The surface this nanobody covers on RsmD, a 16S rRNA (guanine(966)-N(2))-methyltransferase from Verrucomicrobiae, combines a helical stretch, neighbouring strands and several loops. It presents both hydrophobic and charged side chains.

Target sequence: MRVITGLAGGQPLKVPRSLTRPTTDRVREAVFSSLGDLVSGARVLDLYAGSGALGIESLSRGAASVLFVEESTTACRIIEENLLSTRLAGGMVRPGRVSQILRSLPSSPGFDLIFADPPYARGPEEREELKTLLETPTLPTLLRPGGCFVLESWSKSRLPPAPVWHSLRERRYGETLVTYLALAKDQVPGEGDSSDSP

Starting nanobody: ELQLVESGGGLVQAGGSLTVSCAASGFPFGNSIMGWSRQAPGKERELVAGINPLGLIRYADTVKGRFTISRDNAKNTLYLQMNSLKPEDTAMYYCARLRNGYLTSVRNIDYWGQGTQVTVSG

Folding the sequences together gives this model.
């Protein structure tokens, strides 16, 4: 695993041994290609951060800051090691469960980008866990107007309905589904139907 | 070299419609956050509409429901369709490239063109 582009492009990243399904370089490249200039200057929240690959790529591409939320002490240490080895500024590791940390975070100033790659098991249970995440009351309050919530899930999943969120784009990469969500209140009526994706 | 060239302005009667366009060059247009700003005589600049690379659109309250922003990445062109025009819409309209941030704030403009005049009479 490595940083793809930017200030630390080409540098290797350590991956926790317990991380069974790390986001591939291919998926990360596709995600950041889709985000384009949304990354530069962004305040970023990296939920279920793992190795920190998404947040570190954001910093390498010019994000202003990244808050990494990770429960695993081993993974948190690896994120810190990766931040040191890449020499990227603006990263902060917040150890803890995502559900607890989301309740403690202030809604102001908020974040321009939120990433989540939750470690849910593939299968019927994933849909209920995704529903719980999407219905977390504080999560939409953390996203700044015009911001994007990028959610990784199993490619055979269909996201449960969540009235607060609107899907701008969905993309499948092997077994990974990447969904780009916006606040429903930010969407112009009739233009955000994800079934019309190019 | 970065260029934003607006066109399509003109005189239109109140209640009428007009589309202005912006030809962009010198940067990766499809990756960019784009918008339209305007400035009426004696008024402060305002960003009236913005669109991001994922297709998220926001409008200023003063134009919501009447104006439609769109982009054609194949032609590197940004559009603003203006319907139900009012005399207070009279302004110089500028194509803008935005930094990340609020899609309807002029504080996020990092580059704008020369503008095209829209005049609404009646």
């Amino acid at each position: 695993m490595r940083v793809i582009t930017g200030l630390a492009g080409g540098q290797p990243l350590k991956v926790p041994r317990s991380l069974t399904r790390p986001t591939t370089d291919r998926v990360r490249e596709a995600v950041f290609s889709s985000l384009g200039d949304l990354v530069s200057g962004a305040r970023v929240l990296d939920l279920y951060a793992g190795s920190g690959a998404l947040g570190i790529e954001s910093l390498s591409r010019g994000a202003a800051s990244v808050l990494f939320v990770e429960e695993s002490t081993t993974a948190c240490r690896i994120i810190e090691e990766n931040l040191l080895s890449t020499r990227l500024a603006g990263g902060m590791v917040r150890p803890g469960r995502v559900s607890q940390i989301l309740r403690s975070l202030p809604s102001s100033p908020g974040f321009d980008l939120i990433f989540a790659d939750p470690p849910y098991a593939r299968g019927p249970e994933e849909r209920e866990e995704l529903k719980t995440l999407l219905e977390t009351p504080t999560l939409p309050t953390l996203l700044r107007p015009g911001g994007c919530f990028v959610l990784e899930s199993w490619s055979k999943s269909r996201l449960p309905p969540a009235p607060v969120w609107h899907s701008l784009r969905e993309r499948r990469y092997g077994e990974t589904l990447v969904t780009y969500l916006a606040l429903a209140k930010d969407q112009v009526p009739g233009e955000g139907d994800s079934s019309d994706s190019p | 070299e970065l260029q934003l060239v607006e066109s399509g302005g003109g005189l239109v009667q109140a209640g009428g419609s007009l589309t202005v366009s912006c030809a962009a060059s010198g940067f990766p247009f499809g990756n960019s956050i784009m918008g339209w700003s305007r400035q009426a005589p004696g008024k402060e600049r305002e960003l009236v509409a913005g669109i991001n690379p994922l297709g998220l659109i926001r409008y200023a309250d003063t134009v919501k429901g009447r104006f439609t922003i769109s982009r054609d990445n194949a032609k590197n062109t940004l559009y603003l369709q203006m319907n139900s025009l009012k005399p207070e819409d009279t302004a110089m309209y500028y194509c803008a490239r935005l930094r990340n941030g609020y899609l309807t704030s002029v504080r996020n403009i990092d580059y704008w063109g020369q503008g095209t005049q829209v005049t609404v009479s009646g």

All structures and binding changes described here come from computation, and none was observed in an experiment. Residues are numbered sequentially along each chain, without an antibody numbering scheme. Every mutation is in the nanobody, and each variant is built on and compared with the best design so far, called the template.

## Variant 1: N100R

In CDR3, Asn100 rests against target Leu38 and hydrogen-bonds to its backbone. Is N100R likely to harm binding?

No, it is predicted to be neutral, and the template stays. The arginine forms a salt bridge with target Asp112 and hydrogen-bonds to the backbone of Ser40 and Gly41. However, the pose shifts and binder Asn52 loses contact with target Leu38, which may offset those gains.

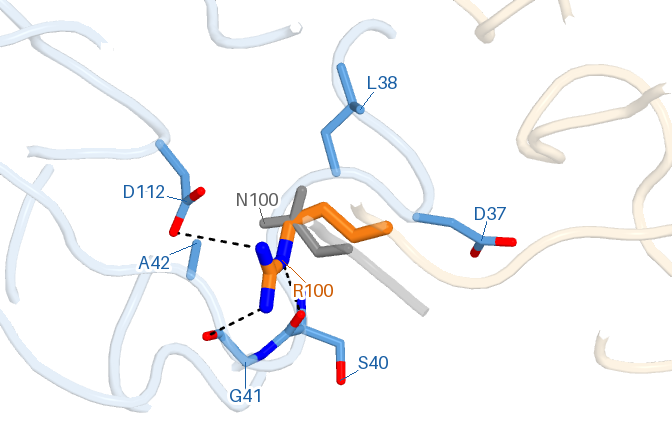
N100R is shown with the old side chain in gray, the new one in orange, and target residues including Leu38, Ser40 and Asp112 in blue. The close-ups each come from a single predicted structure, whose polar contacts are dashed; the text follows the consensus of the predictions, so the two can differ.

## Variant 2: N31T+R58Q+N100R

Asn31 in CDR1 touches target Gly36 and shares a backbone hydrogen bond with Asp37, while Arg58 in CDR2 forms a salt bridge with target Asp186. With both replaced alongside Asn100, is N31T+R58Q+N100R predicted to be the better binder?

No, it is predicted to be comparable and is set aside. Thr31 keeps the old contacts and Arg100 again reaches target Asp112, but Gln58 only grazes the target. One salt bridge may simply have been traded for another.

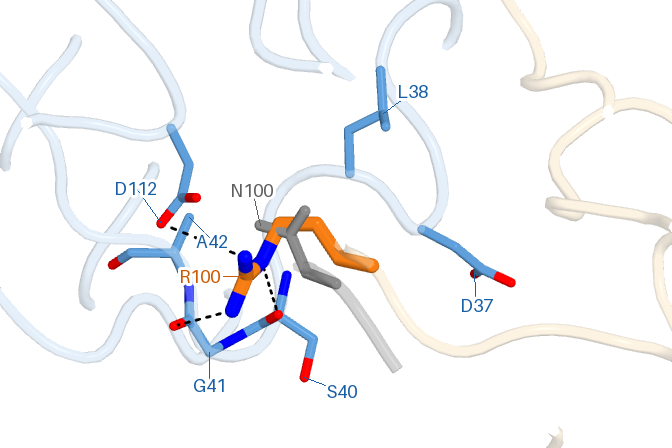
This variant's N100R is shown beside target Leu38, Gly41 and Asp112.

## Variant 3: N31T+Y102D

Asn31 lies against target Gly36 and Asp37, whereas Tyr102 in CDR3 has no lasting target contact. Should N31T+Y102D be considered a gain-of-binding variant?

Yes, it gains predicted binding and becomes the template. The pose shifts, yet Thr31 makes the same contacts as asparagine and Asp102 finds no steady partner. The contacts do not explain the gain, and neither mutation can be credited alone.

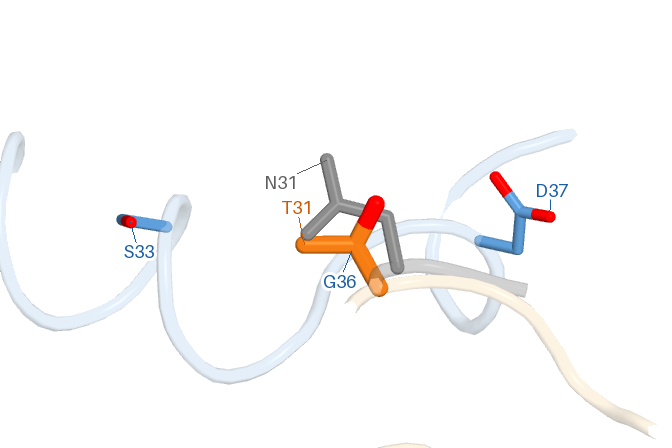
N31T is shown near target Ser33, Gly36 and Asp37.

## Variant 4: G30S+T31S+N52L

Gly30 in CDR1 has no steady partner, Thr31 meets target Gly36 and Asp37, and Asn52 in CDR2 leans on target Leu38. Is G30S+T31S+N52L likely to be harmful?

Yes, predicted binding is far worse. No reliable pose emerges, so the new contacts cannot be read and any of the mutations could be responsible.

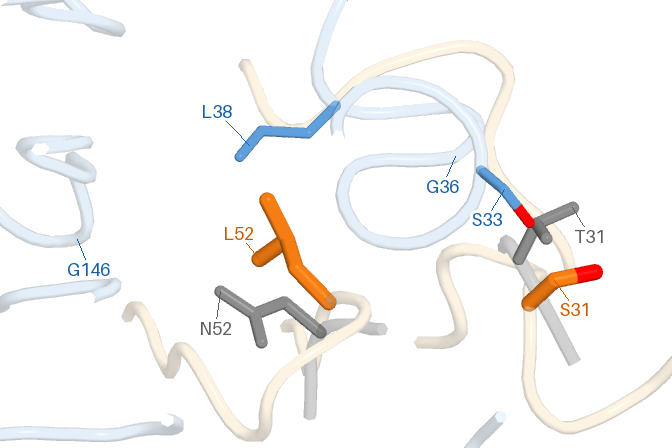
T31S and N52L are shown with target Gly36, Leu38 and Gly146.

## Variant 5: T31G

Thr31 sits against target Gly36, with its backbone hydrogen-bonded to that of Asp37. Is T31G predicted to be the better binder?

Yes, it is predicted to bind better, and it joins Y102D in the template. Glycine gives up the contact with target Gly36 but keeps the hydrogen bond, which needs no side chain. Its flexibility may let CDR1 form that bond with less strain.

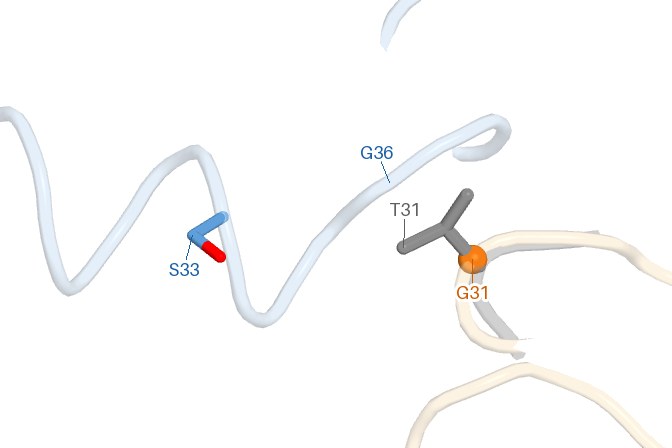
T31G is shown next to target Ser33 and Gly36.

## Variant 6: N52L+L56D+Y59M

Within CDR2, Asn52 touches target Leu38, and Leu56 lies against target Gly146, Leu168, Asp186 and Gln187. Binder Tyr59 contacts target Val188 and hydrogen-bonds to Glu191. Should N52L+L56D+Y59M count as a gain of binding?

No, it loses predicted binding by a wide margin, and its placement becomes uncertain. A charge beside target Leu168 is plausibly costly, though N52L, shared with variant 4, or the loss of the tyrosine could also matter.

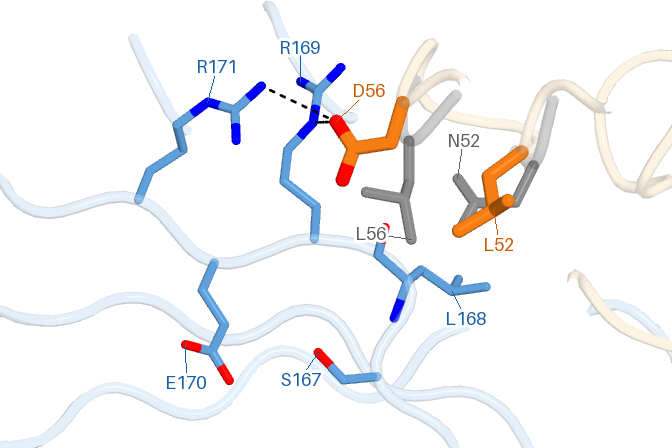
L56D and N52L are shown near target Leu168, Arg169 and Glu170, with the old binder laid onto the new pose.

## Variant 7: S32L+N52W+G101W

Ser32 in CDR1 brushes target Asp37, Asn52 rests on target Leu38, and Gly101 in CDR3 skims target Leu38, Pro145 and Gly146. Is S32L+N52W+G101W likely to hurt binding?

Yes, the predicted harm is large, and no dependable pose is found. Each mutation adds bulk close to the target, so crowding is a reasonable guess.

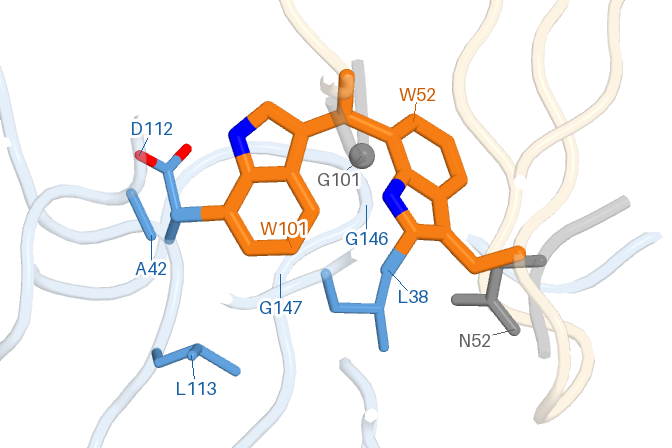
G101W and N52W are shown with target Leu38, Asp112 and Gly146.

## Variant 8: P53W+L56H

Pro53 in CDR2 contacts target Leu38, and its backbone hydrogen-bonds to target Arg169. Nearby, Leu56 covers target Leu168 and its surroundings. Is P53W+L56H predicted to bind better?

No, it is predicted to be far worse, with no trustworthy pose. Losing proline may loosen the loop, and histidine may suit the leucine's site poorly, but these effects cannot be separated.

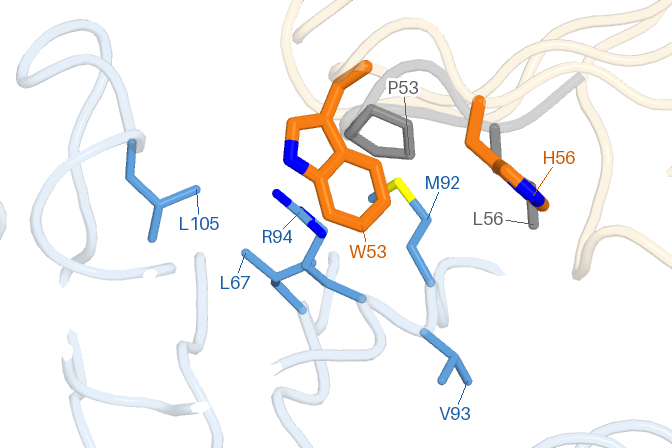
P53W and L56H are shown near target Met92, Val93 and Arg94, with the old binder overlaid on the new pose.

## Variant 9: L54S+G101D

Leu54 in CDR2 nestles among target Ser34, Leu38, Cys148, Leu168, Arg169 and Tyr180, while Gly101 only skims the surface. Should L54S+G101D be considered a gain-of-binding variant?

No, predicted binding falls steeply and the pose is unresolved. Serine is probably too small and polar for this largely hydrophobic pocket, although the new aspartate may contribute.

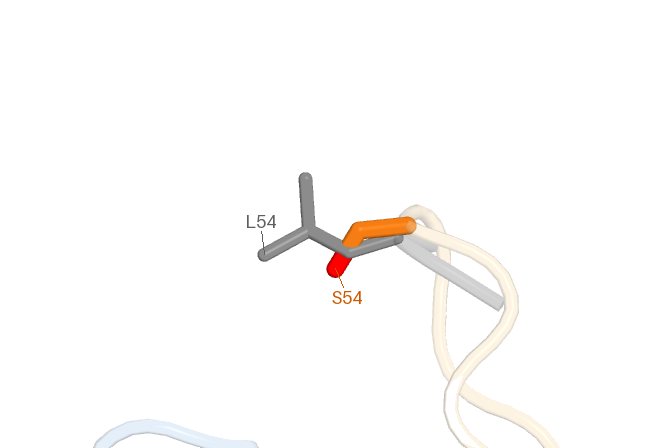
L54S is shown with the old binder laid onto the new pose and no target residue close enough to draw.

## Variant 10: I33V+N52S

Ile33 in CDR1 touches target Asp37 and Leu38, and binder Asn52 meets the same leucine. Is I33V+N52S likely to be harmful?

Yes, it is predicted to bind far worse and cannot be placed with confidence. Both side chains become smaller, which may weaken the fit around target Leu38.

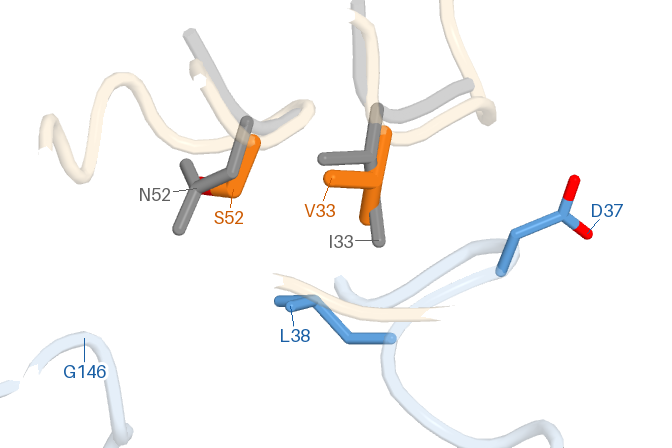
I33V and N52S are shown beside target Asp37, Leu38 and Gly146.

## Variant 11: N52I

Here Asn52, lying against target Leu38, changes alone. Is N52I predicted to be the better binder?

No, it is predicted to be far worse. Isoleucine still touches target Leu38, but binder Pro53 and Leu54 both lose that residue, and the hydrogen bond to target Arg169 disappears. Asparagine seems to matter for positioning its neighbours in the loop.

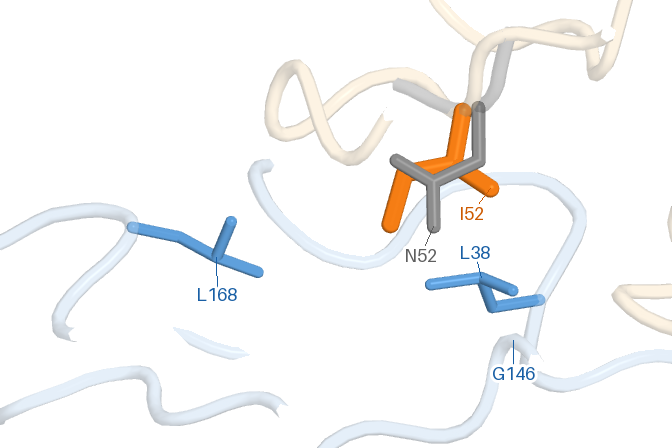
N52I is shown with target Leu38, Gly146 and Leu168.

## Variant 12: P28T+N52A+S105D

Pro28 in CDR1 and Ser105 in CDR3 make no steady target contact, while Asn52 adjoins target Leu38. Should P28T+N52A+S105D count as a gain of binding?

No, it loses predicted binding. Ala52 still meets target Leu38, and the shifted pose adds contacts, including binder Pro53 with target Leu35. Yet the bond to target Arg169 is lost, and binder Leu54 leaves target Leu38 and Cys148. This echoes N52I, though the accompanying mutations may play a part.

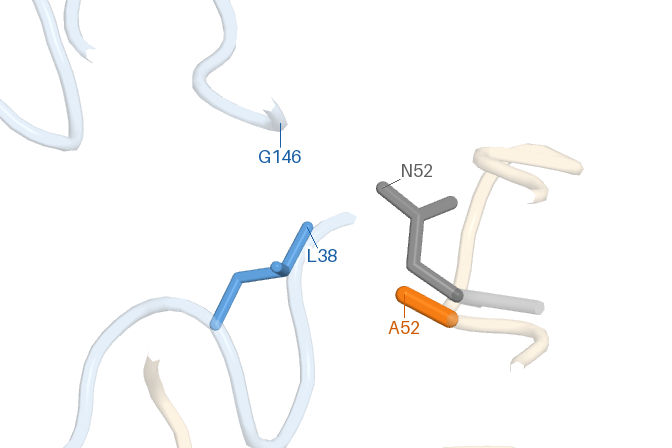
N52A is shown next to target Leu38 and Gly146.

## Variant 13: I33L+L54F

Ile33 lies on target Asp37 and Leu38, and Leu54 occupies the pocket lined by target Cys148 and Tyr180. Is I33L+L54F likely to harm binding?

Yes, a large loss is predicted, with no credible pose. Both replacements remain hydrophobic, which suggests that shape matters at one or both sites.

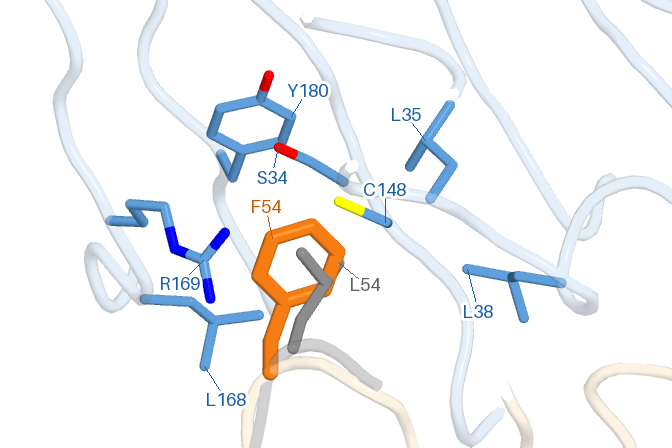
L54F is shown among target Leu38, Cys148, Leu168 and Tyr180.

## Variant 14: R58Q

In the current template, Arg58 no longer holds a steady contact with the target. Is R58Q predicted to be the better binder?

No, it is predicted to be comparable, so arginine stays. Gln58 only brushes target Gly146 and Asp186, and there is apparently little to lose or gain.

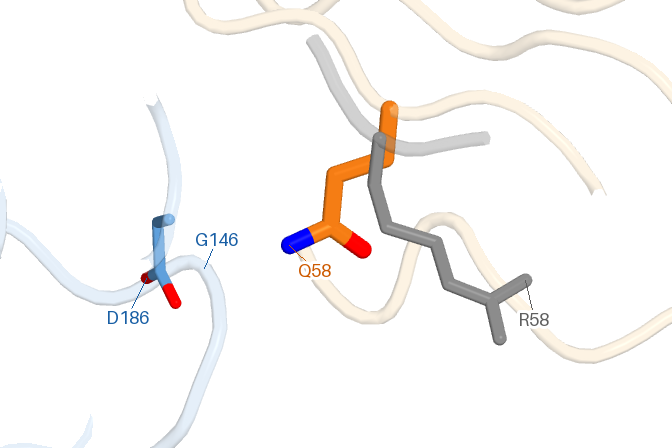
R58Q is shown near target Gly146 and Asp186.

## Variant 15: F29I+N100R+S105D

Phe29 in CDR1, like Asn100 and Ser105 in CDR3, has no lasting target contact in this template. Should F29I+N100R+S105D be considered a gain-of-binding variant?

Yes, it gains predicted binding and becomes the template. Arg100 forms a salt bridge with target Asp112 and hydrogen-bonds to the backbone of Leu38 and Ser40, while binder Ile29 and Asp105 lack steady partners. Elsewhere, binder Ser32 bonds to target Asp37 as Ile33 leaves it, Pro53 reaches target Leu35, and Arg58 regains its bridge to target Asp186. Arg100 is a tempting explanation, but it was neutral in variant 1, so the newer template or the other mutations may be needed.

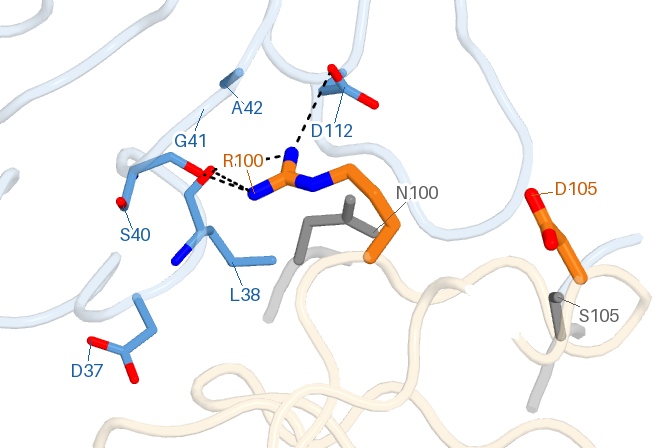
N100R and S105D are shown with target Leu38, Ser40 and Asp112.

## Variant 16: L54H

Leu54 remains surrounded by target Ser34, Leu38, Cys148, Leu168, Arg169 and Tyr180. Is L54H likely to be harmful?

Yes, predicted binding is far worse, and no convincing pose remains. This variant isolates position 54. Together with the serine and phenylalanine variants, it suggests that the pocket needs both the shape and the nonpolar character of leucine.

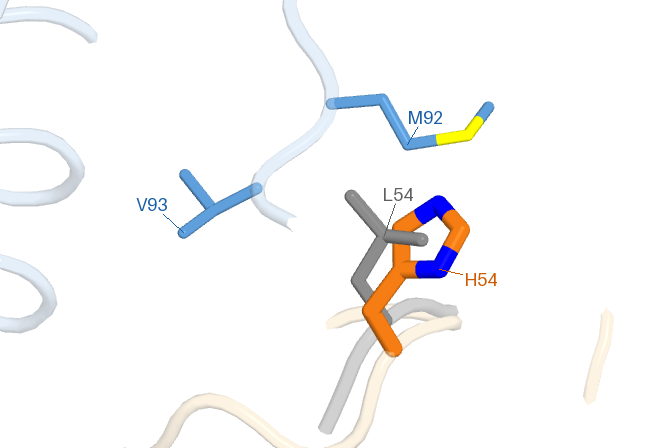
L54H is shown near target Met92 and Val93, with the old binder superimposed on the new pose.

## What this target wants from a binder

The best design overall is variant 15, which differs from the start by F29I+N31G+N100R+Y102D+S105D. It is predicted to bind far better than the starting nanobody, and its interface is modelled with confidence.

Final sequence: ELQLVESGGGLVQAGGSLTVSCAASGFPIGGSIMGWSRQAPGKERELVAGINPLGLIRYADTVKGRFTISRDNAKNTLYLQMNSLKPEDTAMYYCARLRRGDLTDVRNIDYWGQGTQVTVSG

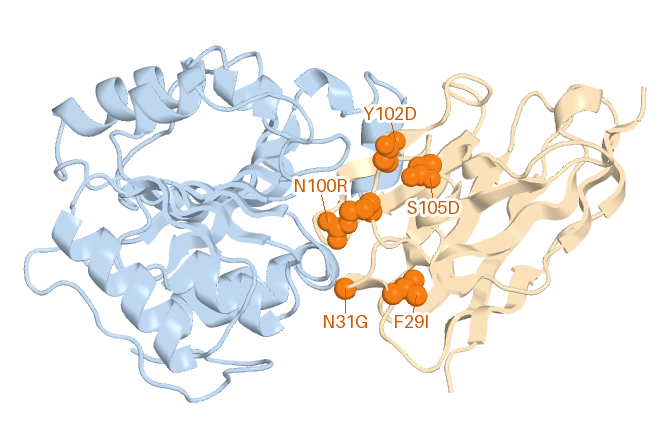
The whole final complex is shown with the target in pale blue, the binder in pale orange and the side chains that differ from the start as orange spheres.

The predictions favor a closely fitted CDR2 around target Leu38 and the adjoining pocket. Binder position 54 calls for leucine, and position 52 for asparagine, since every variant replacing either fares worse. Binder Ile33, Pro53 and Leu56 supply nonpolar packing and also appear worth keeping, although they change only in combinations.

Around this core, the predictions favor glycine at binder position 31, with its backbone bonded to target Asp37. Arginine at binder position 100 complements target Asp112, though it accompanies a gain only in combination, and position 58 tolerates glutamine where tested. The changes to avoid are polar or aromatic residues at position 54 and, more tentatively, added bulk or trimmed side chains around target Leu38.